# Reading the interface between a minibinder and an HNH domain-containing protein

A leucine on one of the target's helices sits at the middle of this site, where side chains from the binder's second and third helices converge on it. Around it lie aromatic rings, polar amides and positively charged side chains. The target is an HNH domain-containing protein from Oxalobacteraceae, and the sequence shown may be a single domain of it.

Target sequence: MPNTLKRFRASAFLRQHGRCIYCDKPMWLSGLVLFADEQNLTVKQARHRQCTAEHLCARKNGGNDTSANIAAACLFCNLRRHQRKAELTPEQFRVHVRTRMARGRWHL

Starting minibinder, 71 residues: DIYKFYKKVKKDVEKFIKKKSKIPDWAYVIEKVEEMFSDATSYLKAGDYEGVALNLGILEVIIEDYKFEDD

The predicted pose of the binder on its target:
Amino acid sequence: MPNTLKRFRASAFLRQHGRCIYCDKPMWLSGLVLFADEQNLTVKQARHRQCTAEHLCARKNGGNDTSANIAAACLFCNLRRHQRKAELTPEQFRVHVRTRMARGRWHL
Amino acid sequence: DIYKFYKKVKKDVEKFIKKKSKIPDWAYVIEKVEEMFSDATSYLKAGDYEGVALNLGILEVIIEDYKFEDD
């Protein structure tokens, strides 16, 4: 990951109080084992909470690596949003995530 | 043994990419897997075995999550 993206991710992480823009669960930038213990998660579960640089407009749709286009999302949400054939907007995806979380059907 | 773990995950990554590269919908996940494995290789060259283990562990969870998904 380029240093510019790392800076924008860190800025978004702080702005979001360490919480994912979609699932609103705490994330980690470092200290996986301590994070897992603090969150009462297995290490495997905590790996899904790694903070990623989230492109609000995906690169394939013309999104760039600017501060305005970079939010913080956990690994699980980031991969699920961008793997989809027809990407949801950030707002649509947040609703999708929250709906599935309400039924216990999101994080592994 | 970190080198043994590296070799195992390298084979798993290669298999995953080969299986998924036939389908465009997986391009994003493949790019992330490739980037993270490249980072693991860089950590290994630098002797940063904690960085190696971290990246390899995340690669394992990504591969396992998508192991049974159809395209």

All structures here are predicted, and every change in binding reflects a computational model's assessment of them rather than a measurement.

The central leucine is target Leu79. In the starting design it meets Tyr28 and Lys32 of binder helix 2, along with Ile62 and Tyr66 of binder helix 3. Helix 2 also reaches target Gln83 and Lys85, while helix 3 runs past target Trp28, Arg47 and His48. Each mutant is made from, and compared with, the baseline, meaning the best design so far.

## Light contacts on both helices

Asp65Leu, in binder helix 3, is predicted to destabilize the complex greatly. The aspartate only grazes target His48, Phe76, Arg80 and Leu108, and with leucine the binder cannot be placed reliably. Those neighbours are partly hydrophobic, so the difficulty may lie in leucine's branched shape. The starting design remains the baseline.

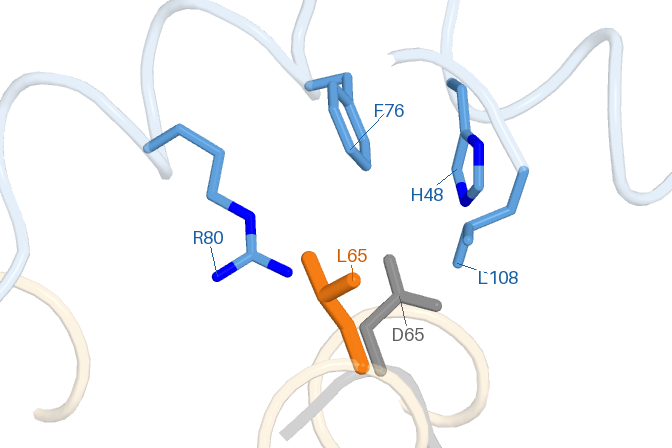
Asp65Leu is shown with the old side chain in gray, the new one in orange, and target His48, Phe76, Arg80 and Leu108 in blue. Dashes in these pictures mark polar contacts in a single prediction; some don't hold up in repeat predictions, and the text doesn't count them.

In helix 2, Glu31Leu is far inferior by the score and is set aside. The glutamate lies at the edge of contact with target Arg59, and the mutant has no dependable bound structure. Opposite charges attract without close packing, so leucine may remove a useful electrostatic pull.

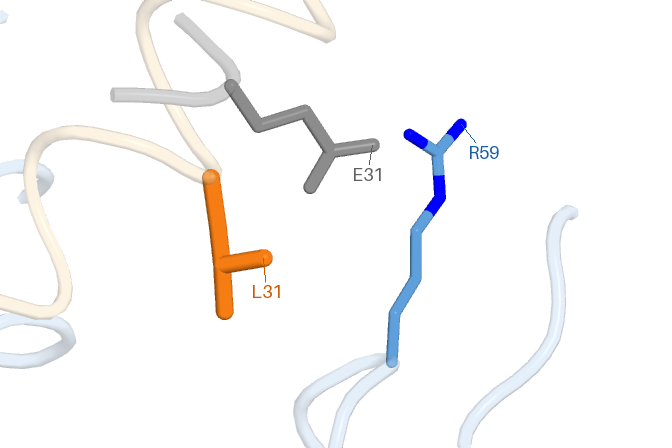
Glu31Leu appears beside target Arg59.

## Around target Gln83, Trp28 and Arg47

Trp26Asp, also in helix 2, is expected to reduce affinity sharply. The binder's tryptophan rests against target Gln83, offering a broad ring surface that a small, charged aspartate cannot supply. Losing that surface is a plausible cause, although the mutant's position on the target is uncertain. Trp26 stays.

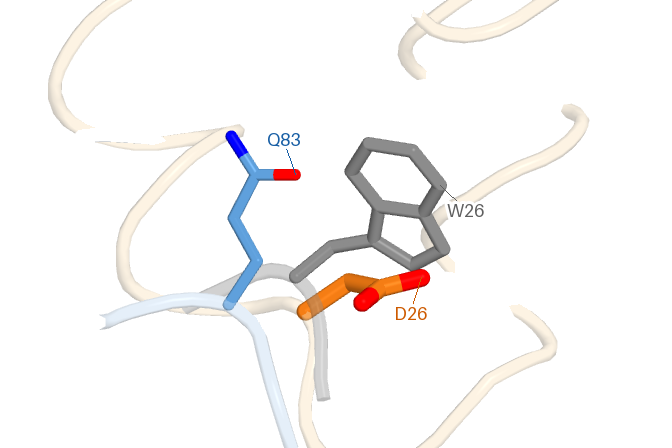
Trp26Asp is drawn with target Gln83.

The helix 3 mutant Leu54Arg is markedly inferior by the score. Binder Leu54 lies against target Trp28 and Leu32, and no convincing complex emerges with arginine. A charged group probably suits this hydrophobic patch poorly, especially with target Arg47 nearby, and the baseline keeps its leucine.

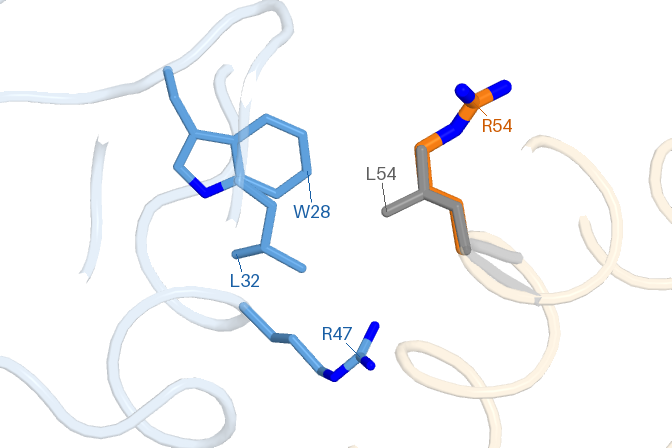
Leu54Arg, overlaid on the earlier design's pose, is shown with target Trp28, Leu32 and Arg47.

A turn along the same helix, Gly57Gln is predicted to destabilize the complex severely. The glycine just brushes target Arg47, and the glutamine mutant has no trustworthy placement. A lightly contacting glycine can still matter, because its lack of a side chain may let the helix approach the target closely. The substitution is dropped.

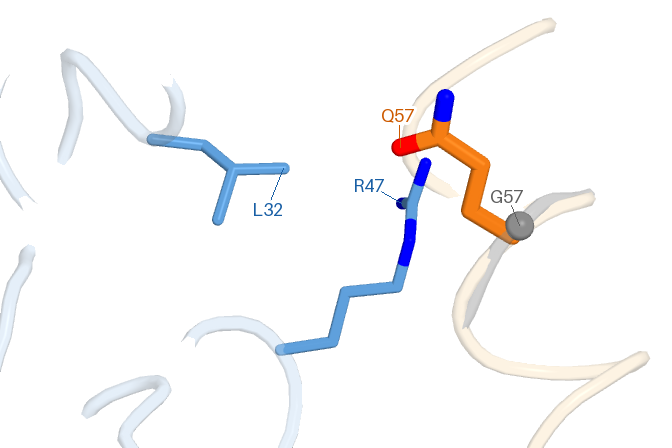
Gly57Gln is superimposed on the earlier design's pose, near target Leu32 and Arg47.

## Beside target Lys85 and Arg47

Asp25Asn, in helix 2, is inferior by the score and is not retained. The aspartate lies against target Lys85 and forms a salt bridge with it. Asparagine has nearly the same shape without the charge, so it may give up that attraction and offer nothing in return, but its modelled complex is too uncertain to confirm this.

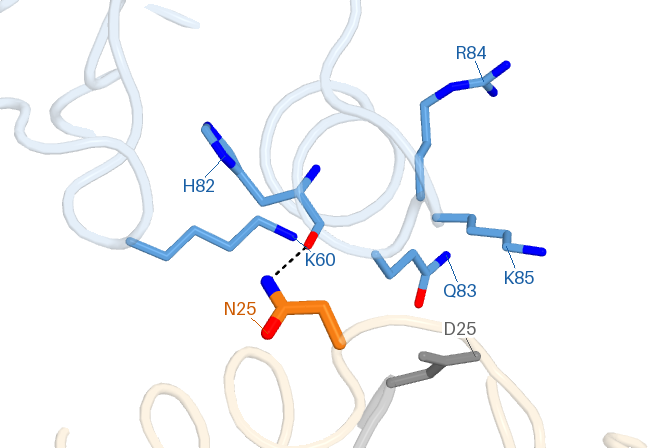
Asp25Asn is shown among target Lys60, His82, Gln83, Arg84 and Lys85.

With Gly57Asp in helix 3, affinity is expected to be greatly reduced. Target Arg47, which the glycine skims, might look like a partner for an acid, yet no reliable binding arrangement results. Since neutral glutamine also fares badly, lack of room is a likelier explanation than charge. Glycine remains.

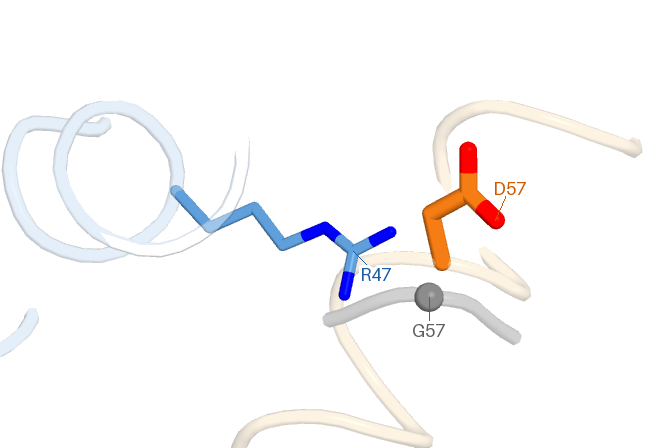
Gly57Asp is drawn next to target Arg47.

## From target Leu75 to Lys85

Ile62Ala, in helix 3, is predicted to destabilize the complex substantially. The isoleucine nestles against target Leu75 and Leu79, whereas the alanine mutant cannot be positioned with confidence. A lone methyl group presumably leaves this hydrophobic surface poorly covered. The baseline is unchanged.

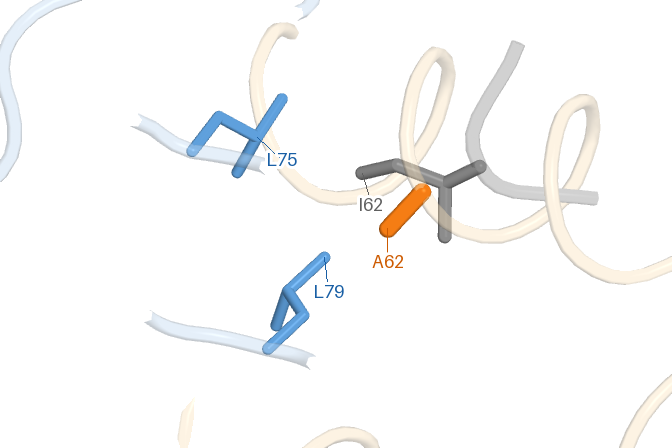
Ile62Ala faces target Leu75 and Leu79.

Asp25Arg, in helix 2, is far superior by the score. The aspartate's salt bridge and packing with target Lys85 disappear, and arginine settles against target Gln83, which binder Tyr66 now also meets. The salt bridge is therefore dispensable in the model. Arginine's length plausibly gives it access to packing that the shorter aspartate and asparagine cannot reach. This mutant becomes the baseline.

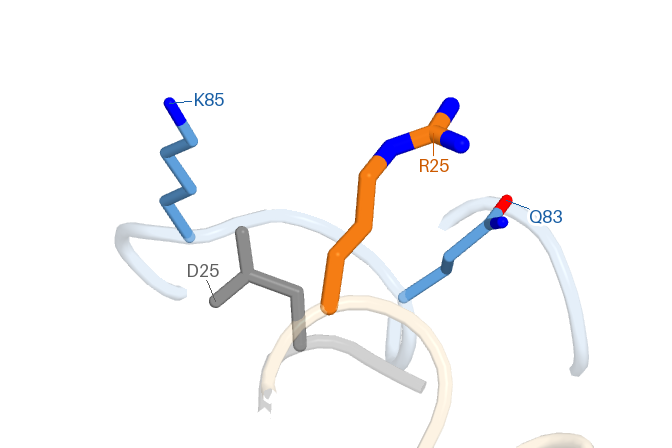
Asp25Arg is shown with target Gln83 and Lys85.

One turn further along helix 2, Val29Met leaves predicted affinity essentially unchanged. Valine touches target Gln83, while methionine leans on target Leu79, and binder Arg25 gains a hydrogen bond to the backbone of target Gln83. Meanwhile, binder Tyr28, Asp65 and Tyr66 lose their packing with target Leu79, His48 and Gln83, respectively. The gains and losses appear to cancel, and Val29 is kept.

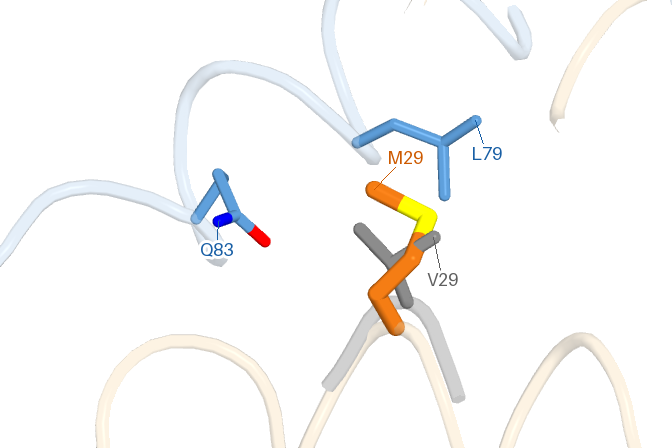
Val29Met appears with target Leu79 and Gln83.

## Along binder helix 3 and its neighbours

Asp65Met is expected to enhance affinity greatly. In the current baseline, the aspartate hydrogen-bonds to target His48 and lies against both that residue and target Leu108. Methionine still touches His48 but extends across target Phe76, Leu79 and Arg80, and its backbone hydrogen-bonds to Arg80. Elsewhere, binder Arg25 comes to rest on target Lys85, and binder Tyr66 gains a hydrogen bond to the backbone of target Leu79.

Hydrophobicity alone cannot be the explanation, given the result with leucine. Methionine's flexible, unbranched chain may fit where leucine does not, although leucine is tested only without Arg25, so the comparison is imperfect. Met65 joins Arg25 in the baseline.

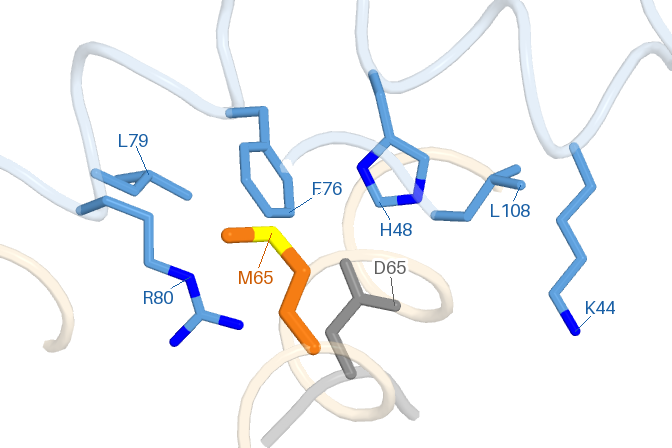
Asp65Met is surrounded by target Lys44, His48, Phe76, Leu79, Arg80 and Leu108.

By the score, Ile62Gln is far inferior to this baseline. It puts a polar amide where isoleucine covers target Leu75 and Leu79, and the resulting complex is poorly defined. Together with the alanine mutant, this suggests that the position needs both bulk and nonpolar character. Ile62 is retained.

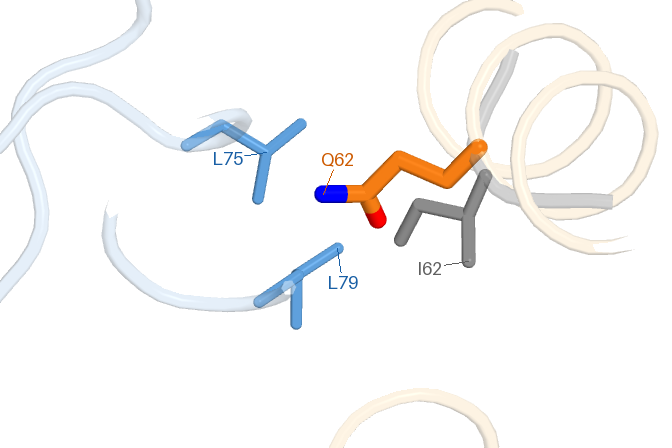
Ile62Gln, laid over the earlier design's pose, is shown against target Leu75 and Leu79.

Glu64Pro is predicted to destabilize the complex strongly and is discarded. The glutamate forms a salt bridge with target Lys44, whereas proline makes no lasting contact with the target. Binder Tyr66 also loses its hydrogen bond to the backbone of target Leu79 and its packing with target Arg80, although binder Glu69 gains a hydrogen bond to target Gln83. Proline lacks the backbone NH used in helical hydrogen bonding, so it probably disturbs the end of helix 3 besides removing a charge pair.

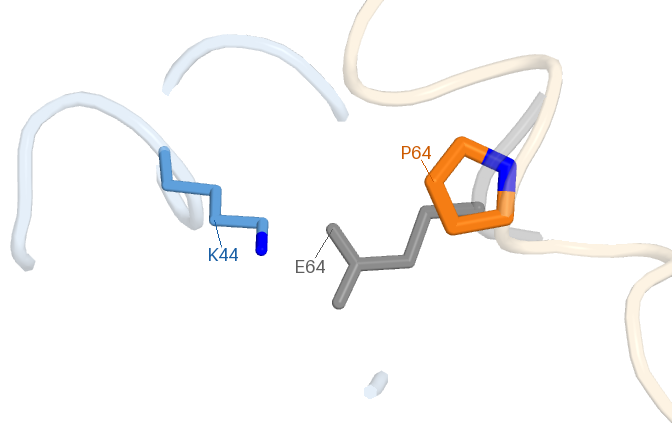
Glu64Pro is drawn opposite target Lys44.

Gly57Asp, now in the presence of Arg25 and Met65, is again expected to reduce affinity steeply. Glycine's glancing contact with target Arg47 gives way to an uncertain arrangement of the chains. The apparent need for a tiny residue survives the improvements elsewhere, and the baseline stands.

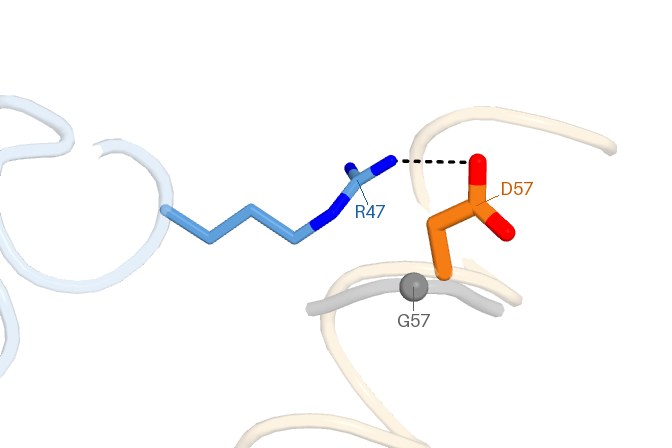
Gly57Asp in this later design is shown near target Arg47.

The double mutant Val29Lys and Val61Tyr, spanning helices 2 and 3, is much inferior by the score. In the baseline, binder Val29 touches target Gln83, and binder Val61 fits against target Arg47 and His48. The mutant yields no credible placement. Tyrosine may be too bulky, or lysine may be unwelcome near a positively charged surface, but the effects cannot be separated. Neither substitution is carried forward.

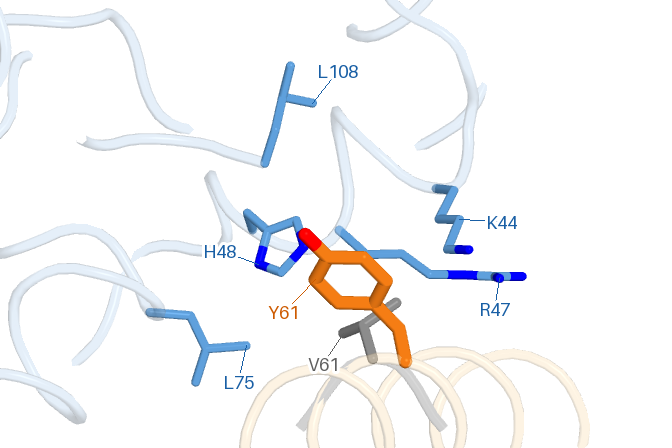
Val61Tyr is overlaid on the earlier design's pose, with target Lys44, Arg47, His48, Leu75 and Leu108.

## Near target Gln50 and Arg80

For Ile58Ser, in helix 3, the prediction is a large destabilization of the complex. Isoleucine fills the space beside target Trp28, Arg47 and Gln50. Serine instead hydrogen-bonds to Gln50, and the backbone of binder Leu54 gains a hydrogen bond to target Arg47. Further away, binder Arg25 leaves target Lys85, and binder Met65 and Tyr66 lose their hydrogen bonds to target Arg80 and Leu79, respectively. The new polar contacts seem a poor exchange for these losses and the missing packing, and Ile58 stays.

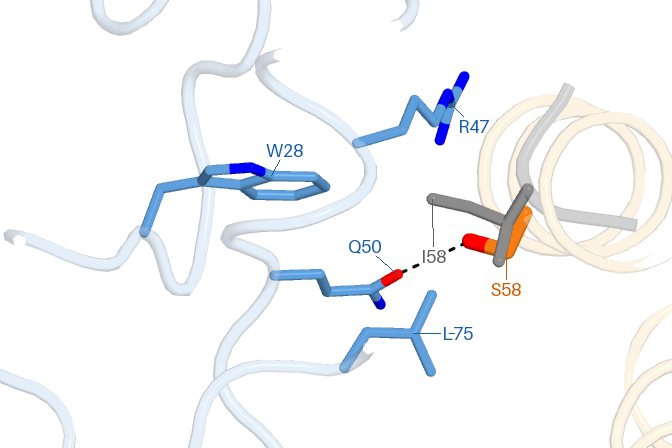
Ile58Ser is shown among target Trp28, Arg47, Gln50 and Leu75.

Met36Arg in helix 2 and Tyr66Phe in helix 3 are together expected to enhance affinity. Methionine hardly reaches target Gln50, while arginine forms a hydrogen bond to it. Phenylalanine lacks tyrosine's hydroxyl and gives up the hydrogen bond to the backbone of target Leu79, but it lies against that leucine and keeps contact with target Arg80 and Gln83.

Elsewhere, binder Ile58 gains contact with target Leu75, and binder Lys32 comes close to the like charge of target Arg59. Binder Glu35 loses its hydrogen bond to the backbone of target Met1, and binder Val61 parts from target His48. The added bonding and packing may outweigh these costs, though neither substitution can be credited alone. Both enter the baseline.

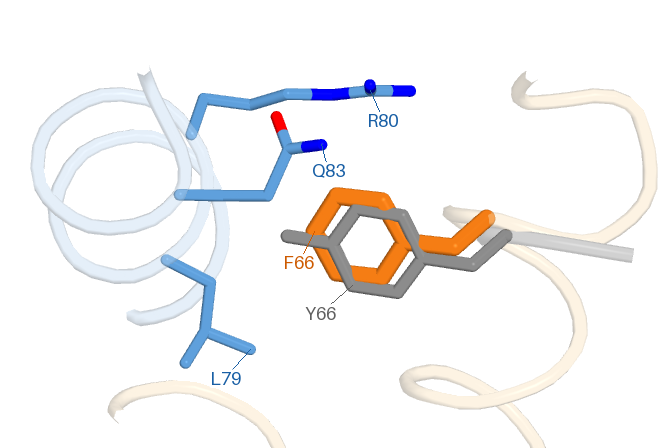
Tyr66Phe is drawn with target Leu79, Arg80 and Gln83.

## The whole interface

The best design overall carries Asp25Arg, Met36Arg, Asp65Met and Tyr66Phe. It is far superior to the starting design by the score, and its interface is predicted with confidence.

Final sequence: DIYKFYKKVKKDVEKFIKKKSKIPRWAYVIEKVEERFSDATSYLKAGDYEGVALNLGILEVIIEMFKFEDD

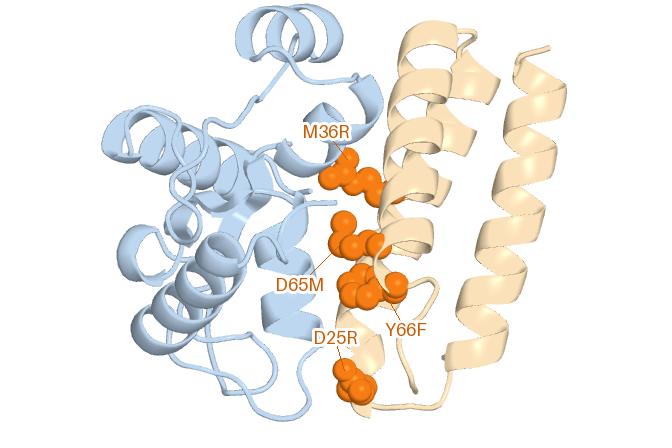
The whole final complex shows the target in pale blue and the binder in pale orange, with side chains that differ from the start as orange spheres.

Against this target, the predictions favor a hydrophobic face on binder helix 3. Leu54 and Ile58 cover target Trp28, Val61 meets target Arg47, and Ile62 covers target Leu75 and Leu79. A flexible methionine at binder position 65 reaches target Phe76 and Leu79, beside an aromatic ring at position 66. The same helix does best with glycine at position 57 and keeps Glu64 opposite target Lys44.

On binder helix 2, the favored pattern is a long arginine at position 25 and a broad tryptophan at position 26, both near target Gln83, with glutamate retained at position 31. Binder Tyr28 sits against target Asn78, Leu79 and His82, though no mutant tests it, and binder position 29 accepts valine or methionine about equally. Binder Arg36, facing target Gln50, is supported only in combination with Phe66.

The predictions argue against small or polar replacements at binder positions 58 and 62, added bulk at 57, aspartate at 26, arginine at 54, proline at 64, and the pairing of Lys29 with Tyr61. In the starting background they also disfavor asparagine at 25 and leucine at 31 or 65. Above all, they favor well-fitted nonpolar packing from target Trp28 to Leu79, with long polar side chains around its edge.